Editing a helical minibinder against a Dabb family protein

The target is a Dabb family protein from Acidobacteriota, possibly a single domain of it: MIRHIVLFKFNSNVTEAERAAVVAGFKAMPAAIAEIRDLEAGLNVVASPRAYDLALIVTFANRQDLERYVTHPAHLPAAQRGIDACAHIVSVDYETMH

The starting design is a minibinder of 87 residues: SEEVEEFFRRYRDKLFRSGELTANKVFLLLRAIAALLEEGASREAIEEGRRALERLEAEDYSGWSEADRAHYEELARAVRELFEENS

This is the structural model for those sequences.
């Protein structure tokens, strides 16, 4: 399995409604993208100097499925919404047994 | 795919009109160009994708981090290979 984790920090001018739209865009992807084994997206609830604002966690069977996801038609607009709303985006991709 | 063509054209125009070629925005455009070739598109859209790639390759990325420049080269190489396979 491949676990894809993305952390987002929103621009200061991004409203709660816009933040919710970014989250909803990610949560809509599993219905259209068969390569997604599991998806979780959540807004941060703990204030901290190191905290990011949103986490996206996606599980794929293998690297090929991750690569297909990256260019998938349903991913592109969801990715754009996140990129346009965020000052910082960081990620990690790692192998896992589950 | 008309969804991929519509996204590519809107995003290409938005990105180049803004002139804000940040790494993540450029990477998304490269992925949209790859999607034209992988998901299928009209000959016209594929040619527009090729011109968009040429325009990105003409830009100066020396101000980017080494990691961002390396990722650009990886993505751009993959897109160039897709064009060669499609010709």
């Amino acid at each position: 399995m491949i676990r894809h984790i993305v952390l987002f920090k929103f621009n200061s001018n991004v409203t709660e409604a816009e933040r919710a739209a970014v989250v909803a865009g990610f949560k809509a992807m599993p219905a259209a993208i068969a390569e997604i084994r599991d998806l979780e997206a959540g807004l941060n609830v703990v204030a901290s100097p190191r905290a990011y604002d949103l986490a996206l966690i996606v599980t794929f069977a293998n690297r090929q499925d991750l690569e297909r996801y990256v260019t998938h038609p349903a991913h592109l607009p969801a990715a754009q919404r996140g990129i346009d709303a965020c000052a910082h985006i960081v990620s990690v991709d790692y192998e896992t047994m589950h | 795919s008309e969804e991929v063509e519509e996204f590519f054209r809107r995003y290409r125009d938005k990105l180049f009109r803004s002139g804000e070629l940040t790494a993540n925005k450029v990477f998304l455009l490269l992925r949209a160009i790859a999607a034209l070739l992988e998901e299928g598109a009209s000959r016209e859209a594929i040619e527009e994708g090729r011109r968009a790639l040429e325009r990105l390759e003409a830009e100066d990325y020396s101000g980017w981090s080494e990691a961002d420049r390396a990722h650009y080269e990886e993505l751009a190489r993959a897109v160039r290979e897709l064009f060669e396979e499609n010709s």

The site is a mostly helical stretch of the target around Val70 to Asp84. From the binder's first helix, Val4 rests on target Pro73, Phe7 on Leu76, Pro77 and Gln80, and Tyr11 on Gln80, while Lys14 forms a salt bridge with Asp84. The second helix lines the site with Asn24, Leu28, Arg31, Ala35, Glu38 and Glu39. All structures and effects on binding described here are computed, not measured.

For V4A/L28A, the predicted change in binding is a large decrease. Binder Val4 covers target Pro73, and Leu28 lies against Leu76, Ala79, Gln80 and Ile83. With alanine at both, the variant has no reliable modelled placement. Lost hydrophobic contact is the likely cause, though the two edits cannot be separated.

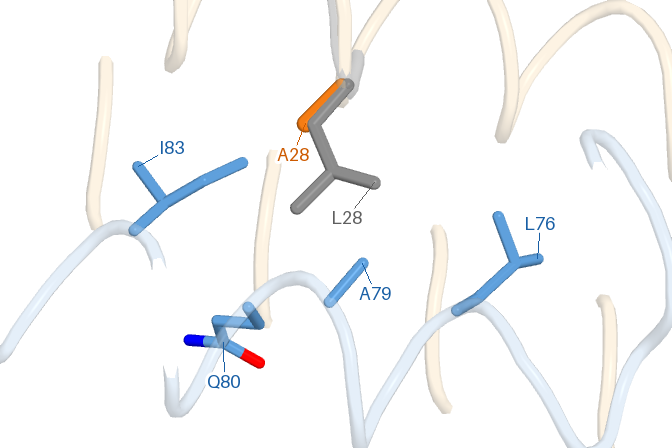
L28A, overlaid on the earlier pose, is shown near target Leu76, Ala79, Gln80 and Ile83, with the old side chain gray, the new one orange and target residues blue. The close-ups each come from a single predicted structure, whose polar contacts are dashed; only those that persist from model to model count as bonds in the text.

Relative to the best design so far, F7L greatly weakens the predicted association. Binder Phe7 spans target Leu76, Pro77 and Gln80, and with leucine the binding pose becomes uncertain. Leucine is also hydrophobic, so the broad, flat ring probably supplies something that greasiness alone does not.

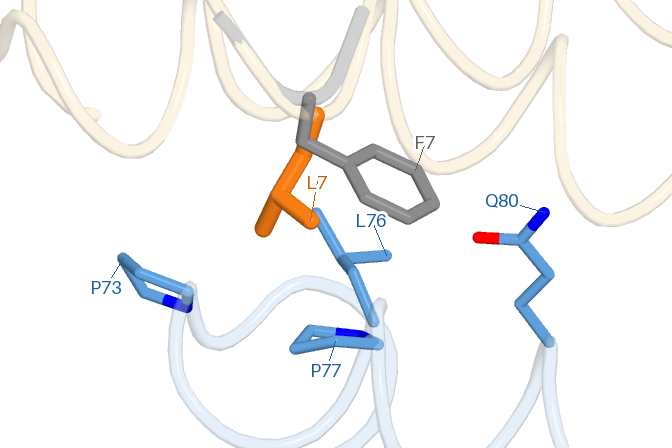
F7L is overlaid on the earlier pose beside target Pro73, Leu76, Pro77 and Gln80.

Consider K25Y, which sharply lowers the predicted affinity. Binder Lys25, in the second helix, only grazes target Ile83 and Asp84, yet the tyrosine variant finds no dependable pose. Such light contact does not explain the loss, but removing a positive charge near Asp84, or adding a rigid ring, may contribute.

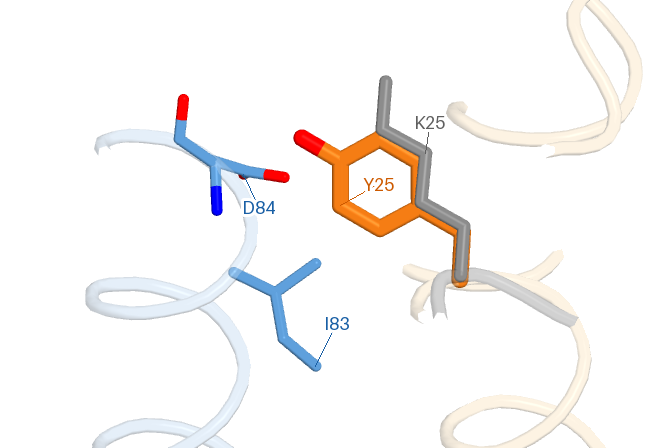
K25Y is overlaid on the earlier pose beside target Ile83 and Asp84.

L28I/A35H/E38M comes out as a large predicted loss for binding. It reshapes binder Leu28, enlarges Ala35 where it sits against target Thr71, and removes the hydrogen bond from Glu38 to that threonine. No trustworthy pose remains to show which edit does the harm.

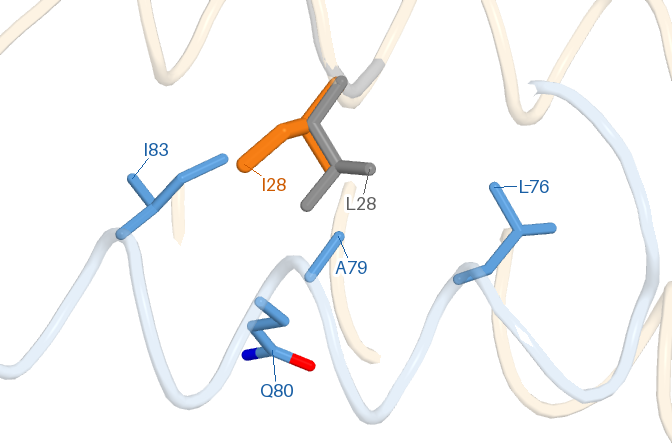
L28I is overlaid on the earlier pose among target Leu76, Ala79, Gln80 and Ile83.

With K14E/N24D/R31I, computed binding falls steeply. In the starting design, binder Lys14 pairs with target Asp84, Asn24 touches Ile83 and Arg31 lies on Val70. The variant's placement is unresolved. New acids near Asp84 could plausibly turn attraction into repulsion, although the isoleucine may share the blame.

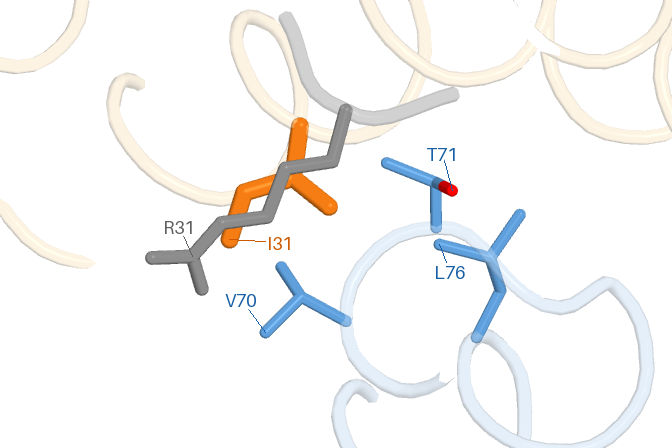
R31I is shown with target Val70, Thr71 and Leu76.

L28V is predicted to leave the association far weaker than in the best design so far. This edit alone, at the binder residue facing target Leu76, Ala79, Gln80 and Ile83, leaves the pose in doubt. Valine is shorter, branches next to the backbone and suits helices less well. Since the alanine and isoleucine variants also fare badly, leucine's particular reach and shape seem to matter.

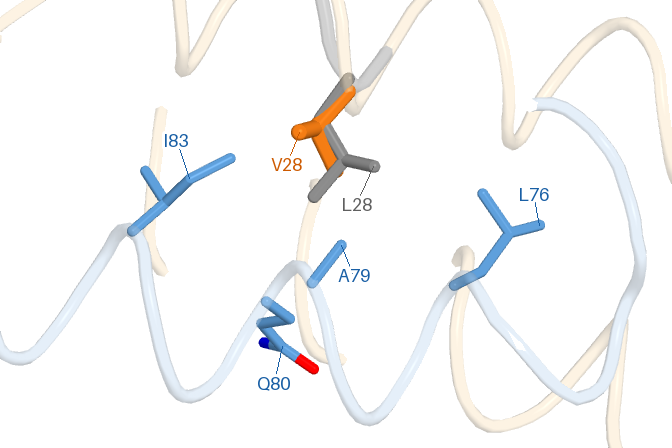
L28V is shown with target Leu76, Ala79, Gln80 and Ile83.

Take K14N/A35H, for which predicted affinity is much lower. Asparagine lacks the charge that binder Lys14 offers target Asp84, and histidine puts a ring where little Ala35 meets Thr71. Either could account for the lack of a settled pose.

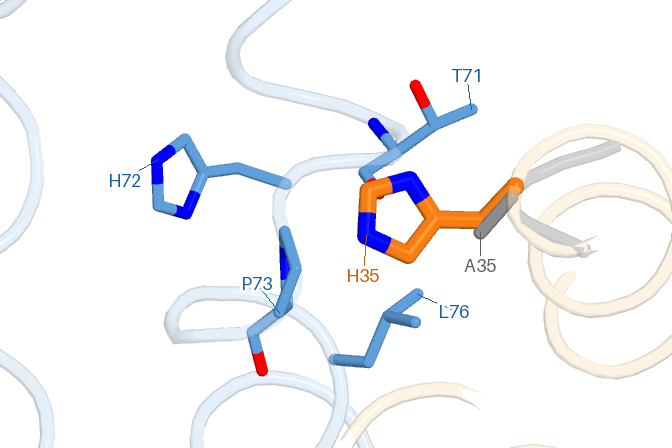
A35H is overlaid on the earlier pose near target Thr71, His72, Pro73 and Leu76.

K14R/A35F amounts to a heavy loss in modelled binding, again without a credible pose. Arginine keeps the positive charge facing target Asp84, so suspicion falls more on the phenylalanine, which may not fit where binder Ala35 approaches Thr71. Neither edit is tested alone.

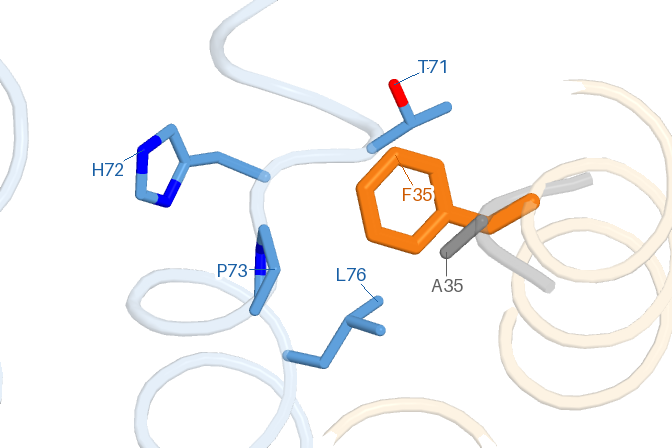
A35F is shown with target Thr71, His72, Pro73 and Leu76.

The predicted effect of Y11T/A35W on binding is a large drop. The binder gives up the Tyr11 ring that lies on target Gln80 and takes on the bulkiest side chain opposite Thr71. The complex cannot be modelled with confidence. Every ring tried at position 35 accompanies a large loss, which suggests crowding without proving it.

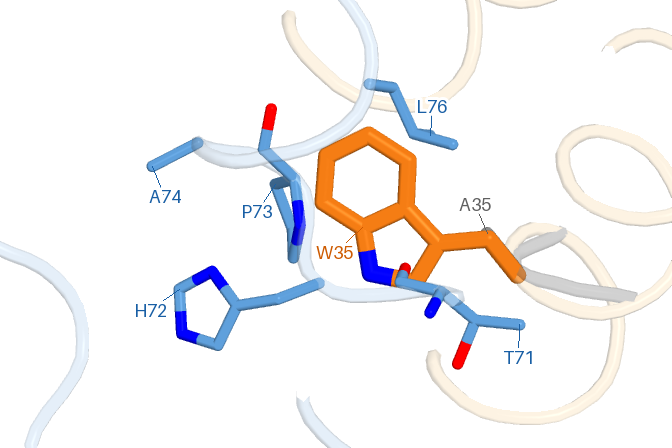
A35W is overlaid on the earlier pose near target Thr71, His72, Pro73, Ala74 and Leu76.

Against the best design so far, L28Q/R31E severely weakens the computed association. A polar amide replaces binder Leu28 on a largely hydrophobic patch, and a shorter acid replaces Arg31 over target Val70. No firm pose emerges, and both edits probably cover these nonpolar surfaces poorly.

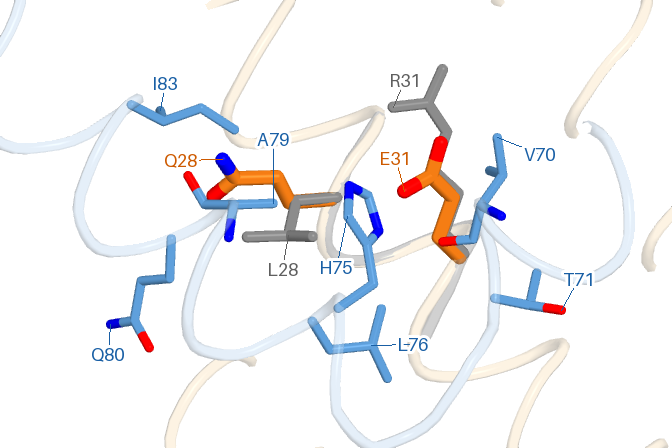
L28Q/R31E is overlaid on the earlier pose with target Val70, Thr71, His75, Leu76, Ala79, Gln80 and Ile83.

Consider E39R, which raises the predicted affinity. Binder Glu39, in the second helix, simply rests on target Pro73. Arginine lies along both His72 and Pro73 and donates a hydrogen bond to the backbone of Arg68. Its length and donor groups apparently outweigh the nearby like charge of Arg68. This variant becomes the best design so far.

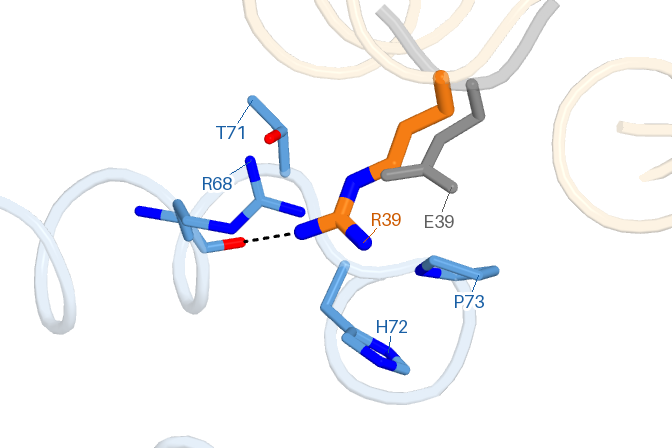
E39R is shown with target Arg68, Thr71, His72 and Pro73.

K25R/E38L is a predicted gain for binding. Where binder Lys25 only brushes the target, Arg25 forms a salt bridge with Asp84. Leu38, meanwhile, gives up glutamate's hydrogen bond to Thr71 and makes only slight contact there. The salt bridge is the likelier source of the gain, and fits the poor showing of uncharged Tyr25, but it is not isolated. Both edits are carried forward.

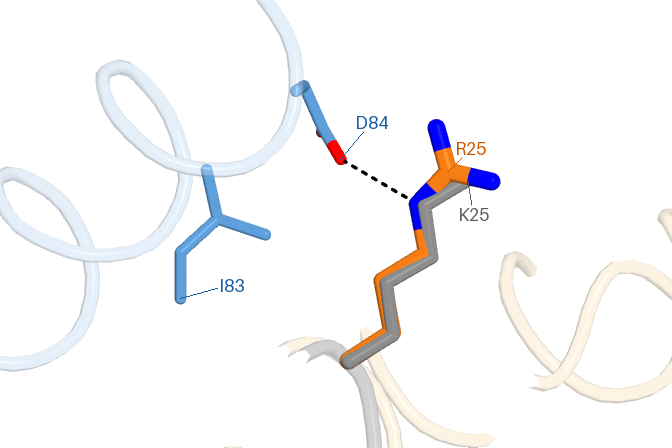
K25R is shown with target Ile83 and Asp84.

For R10Q/A32V/R39E, modelled binding decreases. Binder position 10 loses its faint contact with target Pro77 and Gln80, while Val32 settles more fully than alanine on Leu76, and Leu38 now rests on Thr71. Returning to Glu39 forfeits the Arg68 backbone bond and the His72 contact. That reversal probably outweighs the added packing, given what E39R does alone. The edits are dropped.

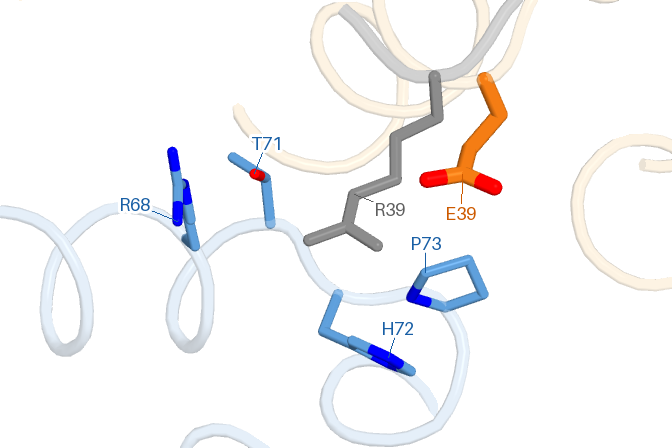
R39E is shown with target Arg68, Thr71, His72 and Pro73.

Relative to the best design so far, F7Y/A35S weakens the predicted association. Binder Tyr7 keeps the ring's contacts with target Leu76, Pro77 and Gln80 and adds a hydrogen bond to Gln80. Ser35 stays against Thr71 and bonds to its backbone, and Leu38 also leans on Thr71. These contacts do not explain the loss. Perhaps the hydroxyls pay more to shed water than their bonds return. Neither edit is kept.

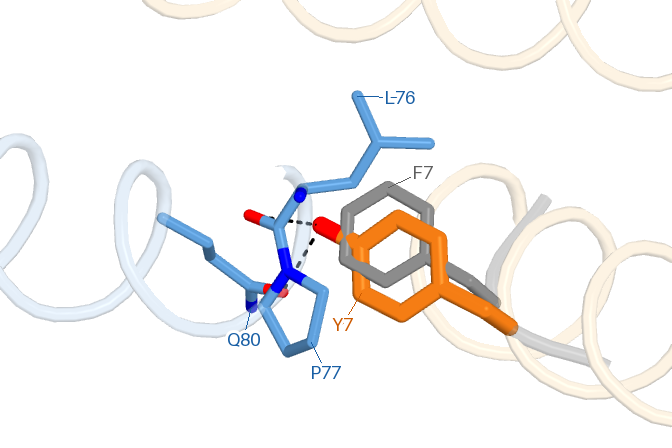
F7Y is shown with target Leu76, Pro77 and Gln80.

With E3L/R31M, predicted affinity is neither appreciably raised nor lowered. Binder position 3, in the loop before the first helix, skims target Pro73 with either residue. Met31 lies on Val70 as arginine does, suggesting that this contact needs nonpolar surface more than charge. The best design so far stays unchanged.

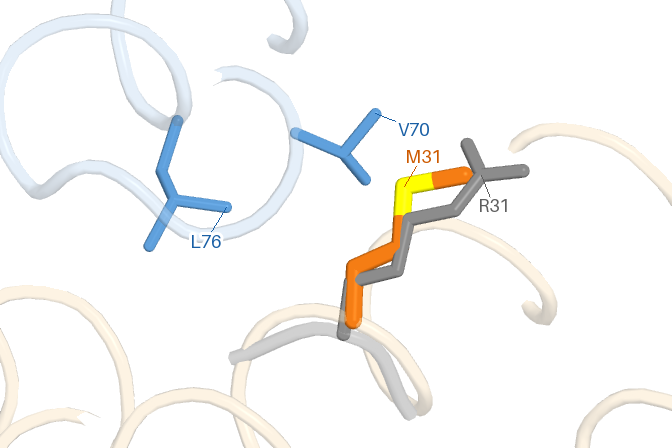
R31M is shown with target Val70 and Leu76.

E3S/R12K/R31Y comes out as a gain in computed binding. Binder Ser3 still only skims target Pro73, and position 12 has no lasting target contact before or after. Tyr31 takes over the contact with Val70, while the unedited Arg39 gains packing on Thr71 and a hydrogen bond to its backbone. The ring may seat the second helix better, but no edit can be credited alone. All three are kept.

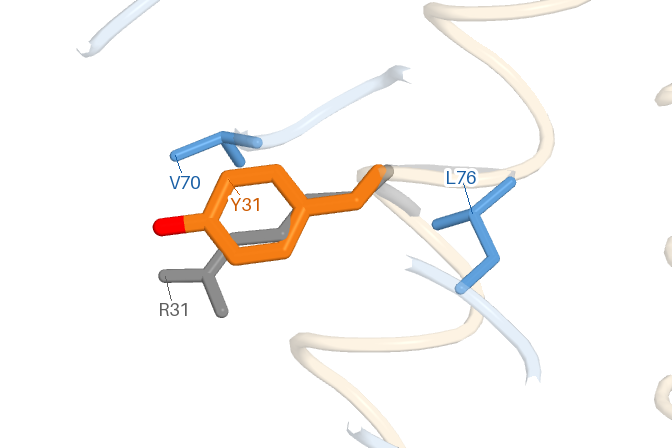
R31Y is shown with target Val70 and Leu76.

The best design overall carries E3S/R12K/K25R/R31Y/E38L/E39R. It has a confidently modelled interface and is predicted to bind far better than the starting design.

Its sequence is: SESVEEFFRRYKDKLFRSGELTANRVFLLLYAIAALLLRGASREAIEEGRRALERLEAEDYSGWSEADRAHYEELARAVRELFEENS

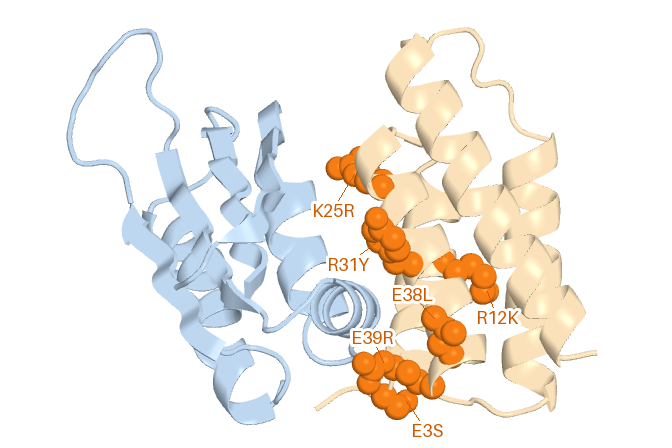
The final complex is shown with the target pale blue, the binder pale orange and the side chains that differ from the start as orange spheres.

The predictions favor a binder that keeps Phe7 and Leu28 at the hydrophobic center of the site, on the target surface from Leu76 to Ile83. Even a conservative edit at either position is costly. Around them, the final model has binder Val4 on target Pro73, Asn24 on Ile83, Tyr11 on Gln80 and Arg10 hydrogen bonded to Gln80.

At one end of the site, the predictions favor positive charge, with binder Lys14 and Arg25 both pairing with target Asp84. At the other, they favor arginine at position 39, which lies along His72 and Pro73 and bonds to the backbone of Arg68 and Thr71. Position 31 accepts a long or aromatic side chain over Val70, and position 35 appears best left as alanine against Thr71. The hydrogen bond from Glu38 seems dispensable.

The predictions argue against smaller side chains at 7 or 28 and against tyrosine at 25. Less certainly, because these edits come in combinations, they also disfavor rings at 35, acids near target Asp84, and extra hydroxyls at 7 and 35, even when those form new hydrogen bonds.